Nanobody variants against the Suppressor of Mek1 WH1 domain

The target is the WH1 domain of Suppressor of Mek1 from Dictyostelium discoideum.

Target sequence: MEPLRKRVKVYQLDNSGKWDDKGTGHVSCIYVDALCAMGLIVRSESDNSVILQTRLSAEDIYQKQQDSLIVWTEPDSQLDLALSFQDSLGCQDIWENILQY

Starting nanobody, numbered sequentially along the chain: DVQLVESGGGLVQPGGSLRLSCAASGFTFSSYYMSWFRQAPGKEREFIGAIGRRGGKTYYAVSEKGRFTISRDNSKNTLYLQMNSLRPEDTAVYYCAAISVAVFLREPEGYDYWGQGTLVTVSS

Structure prediction before any mutation:
């Protein structure tokens, strides 16, 4: 199954409960060697740097909201993260990849 | 049926302390973010803070400036709010609330369950 490159904004919930915009990029669901697991990687569209690299975990609770948001909590850091998709079909594609793992 | 029941409110002098409790039943407590809000007369319900599902991450409104501490005990299905250095402007009805999704953590309209509230009065 080919993952689709999808344009997203990456948000992180700050200590006051507000969502902080960490940047815009393209998300892929791929195997990440450093994590020894499938993960989500978002690369910045402005300079191709990695905005987000996270491991998919069966213990995490991923939630899809309003056909355009995927929200979860990182198990080790306890950071709450969100991907806001420009395209709802891209959100659905990534969501389906998450459910497989 | 889901229930959230706050307790520990009452009259306290300025500078005093109170500890509020919120007993939860009817849902899987450990699967929810838990939050405290308050509502003073004539004002909108105000976010105080929240605590993550496992209790390791807390979120506080900037206006609290370290006076309040949120904790939870998942083995007792109970949420706590420790309030110190209380001021007359802290007078309000305090509500606990539960939300399964962190997207609307600060937005009262996004919460799944609400308690009935407990009155805290800070006055001489």
């Amino acid at each position: 199954m080919e993952p689709l490159r999808k344009r997203v904004k990456v948000y992180q919930l700050d200590n006051s409960g507000k969502w902080d915009d960490k940047g815009t990029g393209h998300v892929s669901c791929i195997y990440v060697d450093a994590l020894c697991a499938m993960g989500l990687i978002v690369r910045s569209e402005s300079d191709n740097s990695v905005i987000l690299q996270t491991r998919l975990s069966a213990e995490d609770i991923y939630q899809k909201q309003q056909d355009s948001l995927i929200v979860w909590t990182e198990p080790d850091s306890q950071l709450d993260l969100a991907l806001s998709f420009q395209d709802s079909l891209g959100c659905q594609d990534i969501w389906e990849n998450i459910l497989q793992y | 049926d889901v229930q959230l029941v706050e307790s520990g409110g009452g009259l306290v002098q300025p500078g005093g302390s109170l500890r509020l409790s919120c007993a939860a039943s009817g849902f899987t407590f450990s699967s929810y973010y838990m939050s405290w809000f308050r509502q003073a007369p004539g004002k909108e319900r105000e976010f105080i803070g929240a605590i993550g599902r496992r209790g390791g991450k807390t979120y506080y409104a900037v206006s609290e400036k370290g006076r309040f501490t949120i904790s939870r005990d998942n083995s007792k299905n109970t949420l706590y709010l420790q309030m110190n250095s209380l001021r007359p402007e802290d007078t309000a009805v305090y509500y606990c609330a539960a939300i399964s999704v962190a997207v609307f953590l600060r937005e009262p309209e996004g919460y799944d369950y609400w308690g009935q509230g407990t009155l805290v009065t800070v006055s001489s």

Every structure and effect described here comes from computational prediction, and none has been measured.

The first variant combines Y59->G in CDR2 with A102->F in CDR3. The starting nanobody has no reliable placement on the target, so neither old residue has contacts to report. If this pair is engineered into the binder, the target is predicted to find it a looser partner. The variant cannot be placed reliably either, which leaves the loss unexplained, and the starting design remains the current lead.

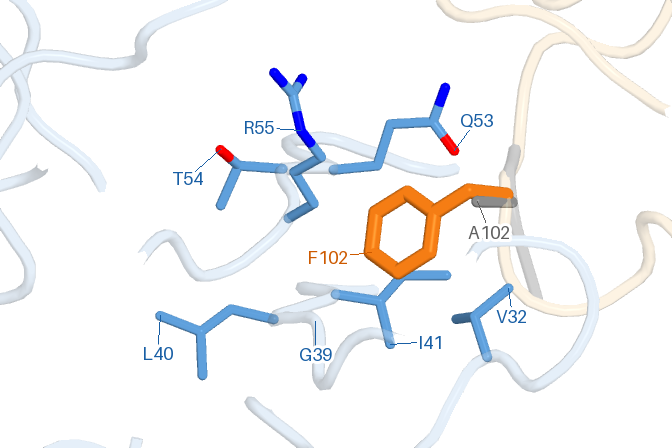
A102->F near target residues V32, L40, I41 and R55, with the old binder laid onto the new pose, the old side chain in gray, the new one in orange and target residues in blue. These views use one predicted model apiece and draw its polar contacts as dashes; the discussion ignores those that don't recur across predictions.

S100->Y, V103->F and F104->T rearrange the aromatic side chains of CDR3, at positions with no established partners. Compared with the current lead, this set is predicted to reduce affinity for the target. No trustworthy binding mode emerges, and no single substitution can be blamed.

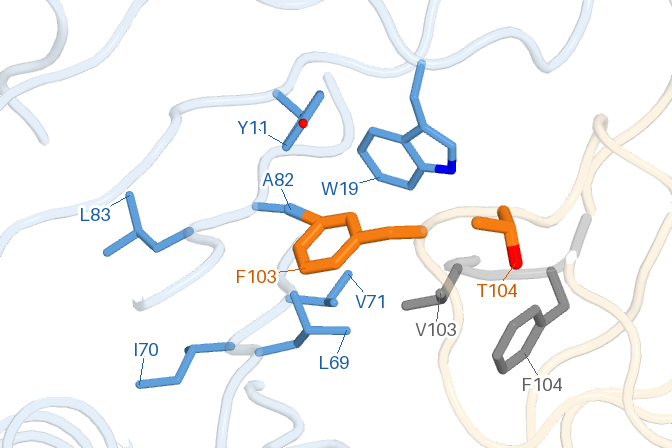
V103->F and F104->T, with target residues including Y11, W19, L69 and V71.

G56->D and K57->R alter neighboring CDR2 residues whose contacts are unknown. When you put both into the binder, predicted affinity falls. Aspartate adds a negative charge and restricts the backbone more than glycine does, while arginine retains the positive charge of lysine, but the complex is too uncertain to show which change matters.

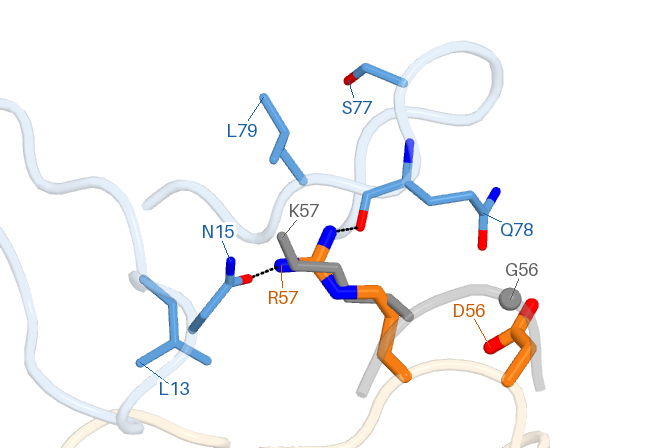
K57->R and G56->D, with target residues L13, N15, S77, Q78 and L79.

K57->Q alone replaces the same lysine with a neutral amide. With this substitution, the target is expected to find the binder a looser partner. Position 57 may benefit from a positive charge or a longer reach, although there are no dependable contacts to support either idea.

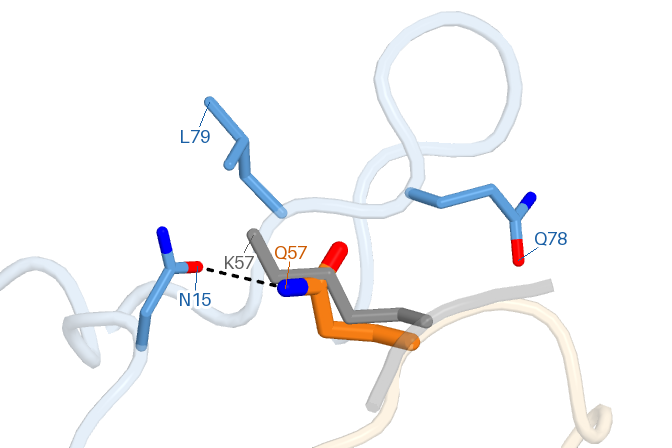
K57->Q, with target residues N15, Q78 and L79.

R106->E reverses the charge of a CDR3 residue that has no assigned partner. Relative to the current lead, it is predicted to reduce affinity. The binder's position remains unresolved, so the structure offers no reason.

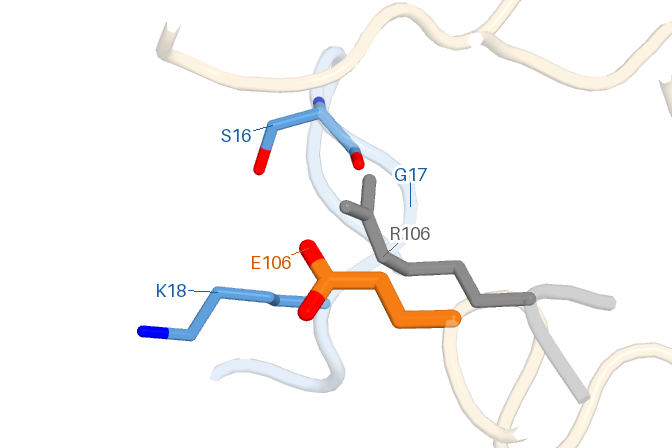
R106->E, with target residues S16, G17 and K18.

Y59->M, A102->Y and R106->T remove a ring from CDR2, add one to CDR3 and take away a positive charge, again at residues without defined contacts. When these go into the binder, computed affinity falls. There is still no credible interface from which to separate their effects.

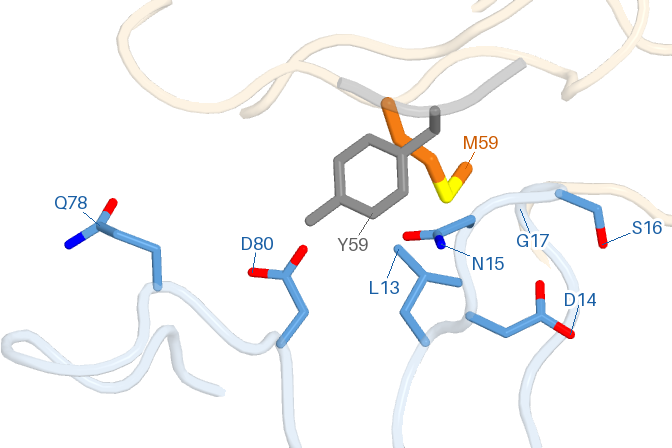
Y59->M, with target residues including L13, N15, G17 and D80.

R53->H in CDR2 comes with S100->N and F104->T in CDR3, and what the old side chains touch is likewise unknown. If all three are built in, the target is predicted to hold the binder more loosely. The placement stays doubtful. F104->T has now appeared in two losing variants, but never alone, so its own effect is unclear.

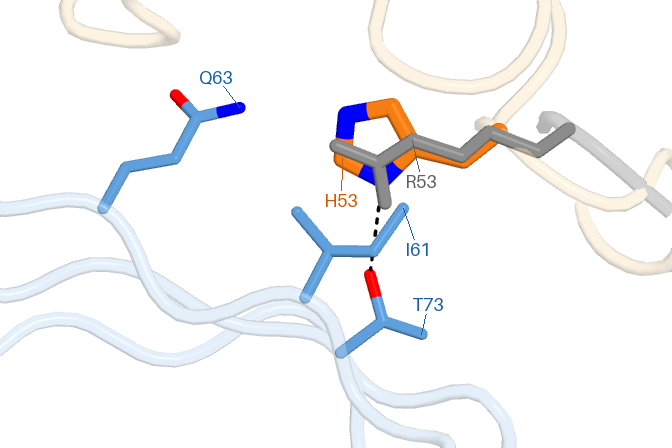
R53->H, with target residues I61, Q63 and T73.

K57->R returns, paired with L105->I in CDR3. The parent is still the starting design, in which neither residue can be located against the target. Compared with it, the pair is predicted to enhance affinity greatly, and this variant becomes the current lead. The binder now has a defined position: its R57 hydrogen bonds to target N15 and lies against target Q78 and L79, while its I105 rests on target L13 and G17. Arginine's broad, flat head can donate hydrogen bonds and cover nearby side chains at once, which may suit this amide-rich patch, and the branched isoleucine may steady CDR3. Neither substitution is isolated here, and the earlier loss with G56->D shows that R57 does not guarantee a gain.

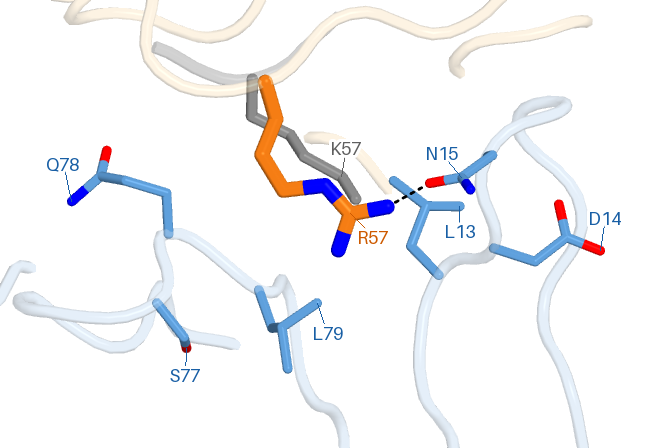
K57->R, with target residues including L13, N15, Q78 and L79.

R57->I and R106->E replace two binder arginines. R57 holds the contacts with target N15, Q78 and L79. R106 hydrogen bonds to the backbone of target S16 and lies along target G17 and K18, close to that lysine's positive charge. When you make both substitutions, predicted affinity falls sharply, and the pair is dropped. The binder no longer settles in a reliable position. Isoleucine cannot make the side-chain hydrogen bond to target N15, which is a plausible cause. Glutamate might have been expected to attract target K18, but it does not rescue this variant, and it was also unfavorable alone in the starting design.

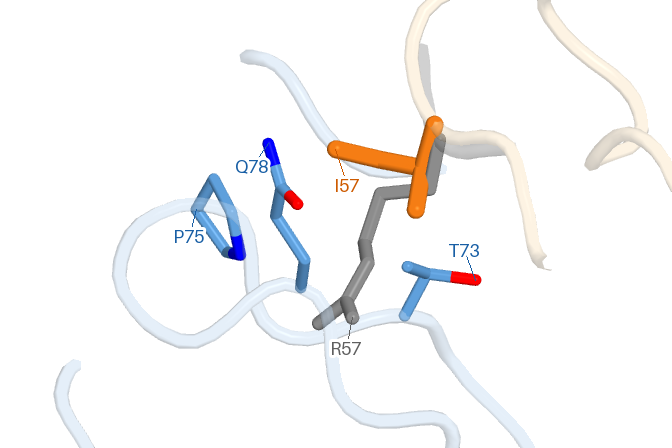
R57->I, with the old binder laid onto the new pose and target residues T73, P75 and Q78.

The next variant carries G52->N, V101->T and R106->I. In the current lead, G52 in CDR2 has no consistent partner, V101 leans on target Q63, and R106 runs along target S16 to K18. With these three engineered in, the target is predicted to find the binder a far looser partner, so the lead is unchanged. The defined binding mode disappears. Losing the hydrogen bond to target S16 could contribute, but there are no new contacts to identify a cause.

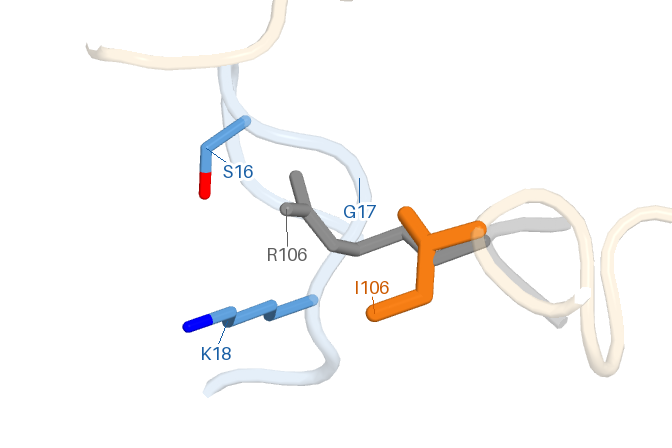
R106->I, with target residues S16, G17 and K18.

V103->L lengthens a hydrophobic CDR3 residue that sits against target V71 and hydrogen bonds through its backbone to target W19. Compared with the current lead, it is predicted to roughly preserve affinity, and it is not carried forward. Leucine keeps the backbone bond and touches target W19, Q65 and L69 in place of V71. Elsewhere, binder Y33 loses contact with target D80, binder R53 loses its hydrogen bond to target T73, and binder Y59 parts from target D14. The larger side chain may shift the binder enough to cancel any local gain.

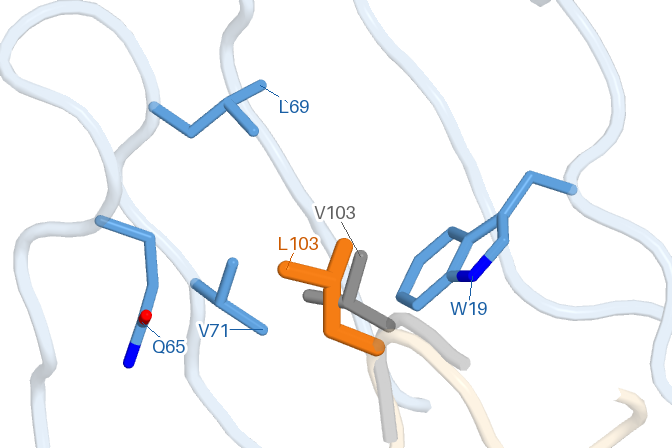
V103->L, with target residues W19, Q65, L69 and V71.

A102->P, F104->Y and I105->L all fall in CDR3, with position 105 returning to its starting residue. Beforehand, A102 contacts target D80, F104 only grazes target Q66, and I105 rests on target L13 and G17. When you put the three into the binder, modelled affinity rises, and the variant becomes the current lead. P102 keeps the contact with target D80, reaches target L13 and forms a backbone hydrogen bond to target W19, while binder V101 gains contact with target V71. Y104 still just brushes target Q66, and L105 meets target L13 and G17 only lightly. Proline may hold the loop in a shape that presents its carbonyl to the tryptophan, although the gain belongs to the set. I105 is evidently dispensable in this setting.

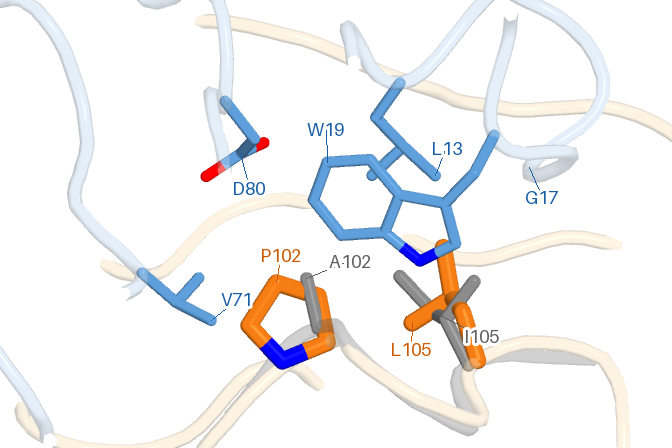
A102->P and I105->L, with target residues L13, G17, W19, V71 and D80.

G52->N and R106->I are now tried as a pair. G52 still lacks a steady contact, and R106 still bonds to the backbone of target S16 while sitting near target K18. If both are introduced, the target is expected to find the binder a slightly tighter partner, and both are kept. N52 makes a glancing contact with target Q78. I106 gives up the hydrogen bond but stays against target G17 and K18. Relief of the repulsion between two positive charges may just outweigh the lost bond, though the asparagine could also contribute.

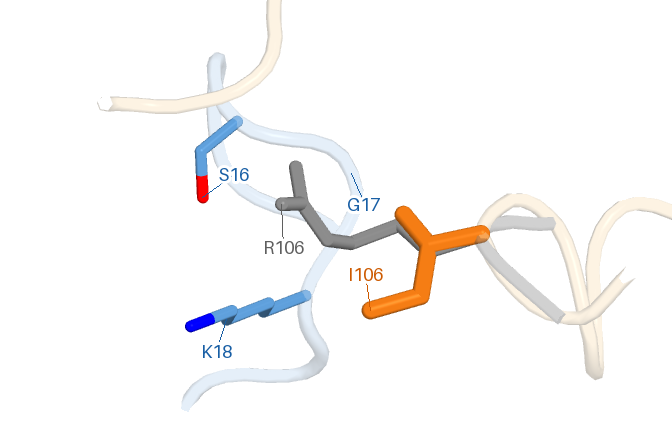
R106->I beside target residues S16, G17 and K18.

V101->T swaps a methyl group for a hydroxyl on a side chain that touches target Q63 and V71. Compared with the current lead, it is predicted to enhance affinity, and it is carried forward. T101 hydrogen bonds to target Q63, probably a better match for that amide than a purely hydrophobic group of similar shape. Binder P102 now nestles against target W19 and V71 and leaves target L13. Binder Y104 gains a hydrogen bond to target Q66, while the one from binder R53 to target T73 is lost. The lead now contains G52->N, V101->T and R106->I, the same trio that fared so poorly earlier. Only positions 102, 104 and 105 differ between the two cases, which suggests that the trio depends on the surrounding loop.

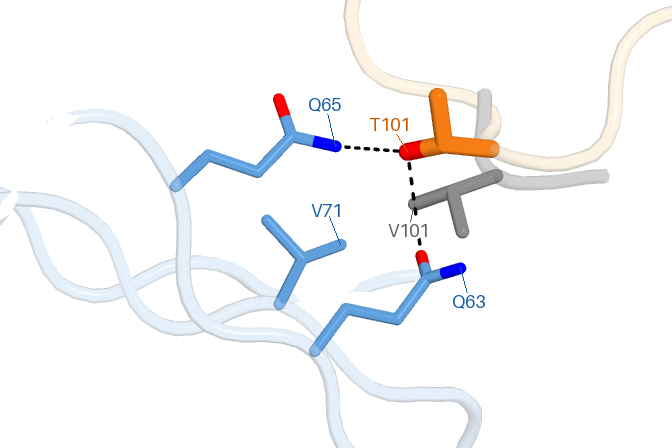
V101->T, with target residues Q63, Q65 and V71.

N52->S is combined with V103->L. In the current lead, N52 hydrogen bonds to target Q78, and V103 sits against target L69 and V71 with its backbone bonded to target W19. When you put this pair into the binder, predicted affinity falls, and neither is kept. The shorter S52 has no lasting target contact. L103 adds side-chain contacts with target W19 and Q65, and binder R57 picks up target L79, but binder T101 loses its hydrogen bond to target Q63. The extra packing seems not to repay two lost hydrogen bonds. Leucine alone was about neutral in an earlier lead, which hints at the serine without establishing it as the cause.

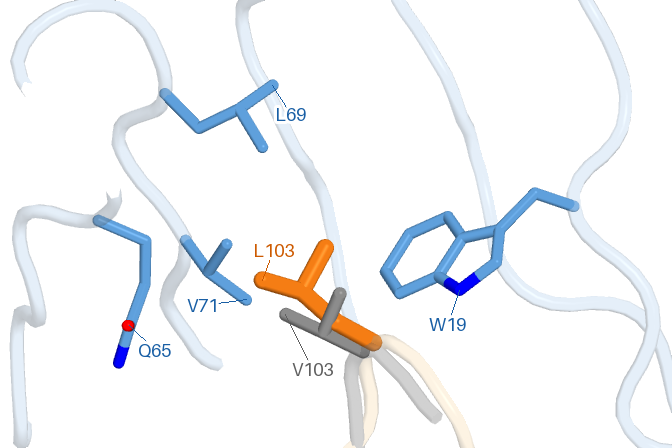
V103->L beside target residues W19, Q65, L69 and V71.

The best design overall carries G52->N, K57->R, V101->T, A102->P, F104->Y and R106->I. It is predicted to bind far better than the start, with moderate confidence in the modelled interface.

Final sequence: DVQLVESGGGLVQPGGSLRLSCAASGFTFSSYYMSWFRQAPGKEREFIGAINRRGGRTYYAVSEKGRFTISRDNSKNTLYLQMNSLRPEDTAVYYCAAISTPVYLIEPEGYDYWGQGTLVTVSS

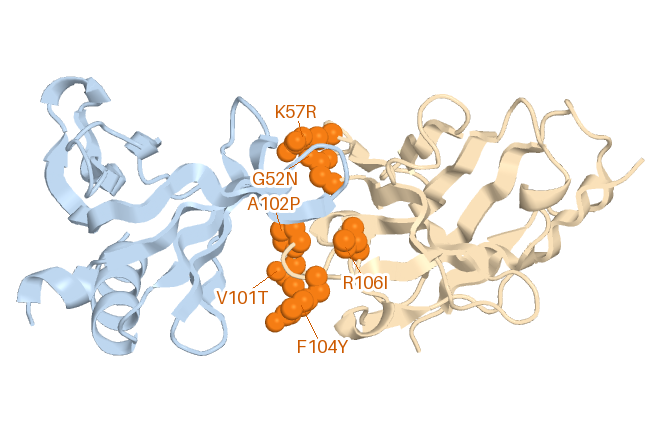
The whole final complex, with the target in pale blue, the binder in pale orange and the side chains that differ from the start as orange spheres.

The predictions favor a CDR3 that fits closely against target W19, L69 and V71. Compact hydrophobic residues, proline at binder position 102 and valine at 103, cover this patch while their backbones hydrogen bond to the tryptophan. Around it, hydroxyl-bearing residues suit the target's glutamines, with binder T101 bonding to target Q63 and binder Y104 to target Q66. The backbone of binder S100 also bonds to target Q63. With this loop in place, an uncharged isoleucine at binder position 106 fits beside target G17 and K18.

In the rest of the interface, the predictions favor hydrogen-bonding side chains. Binder R57 engages target N15 and the backbone of target L13, and binder N52 reaches target Q78. Binder Y33 and Y59 both bond to target D80, with Y33 also reaching target T73, and framework residue Y60 pairs backbone to backbone with target N15. The computed results argue against glutamine or isoleucine at binder position 57, glutamate at 106, and variants that strip the ring from 59 or 104, although most of that evidence comes from combined substitutions. Extra bulk at 103 brings no predicted benefit, apparently because the packing it adds costs hydrogen bonds elsewhere.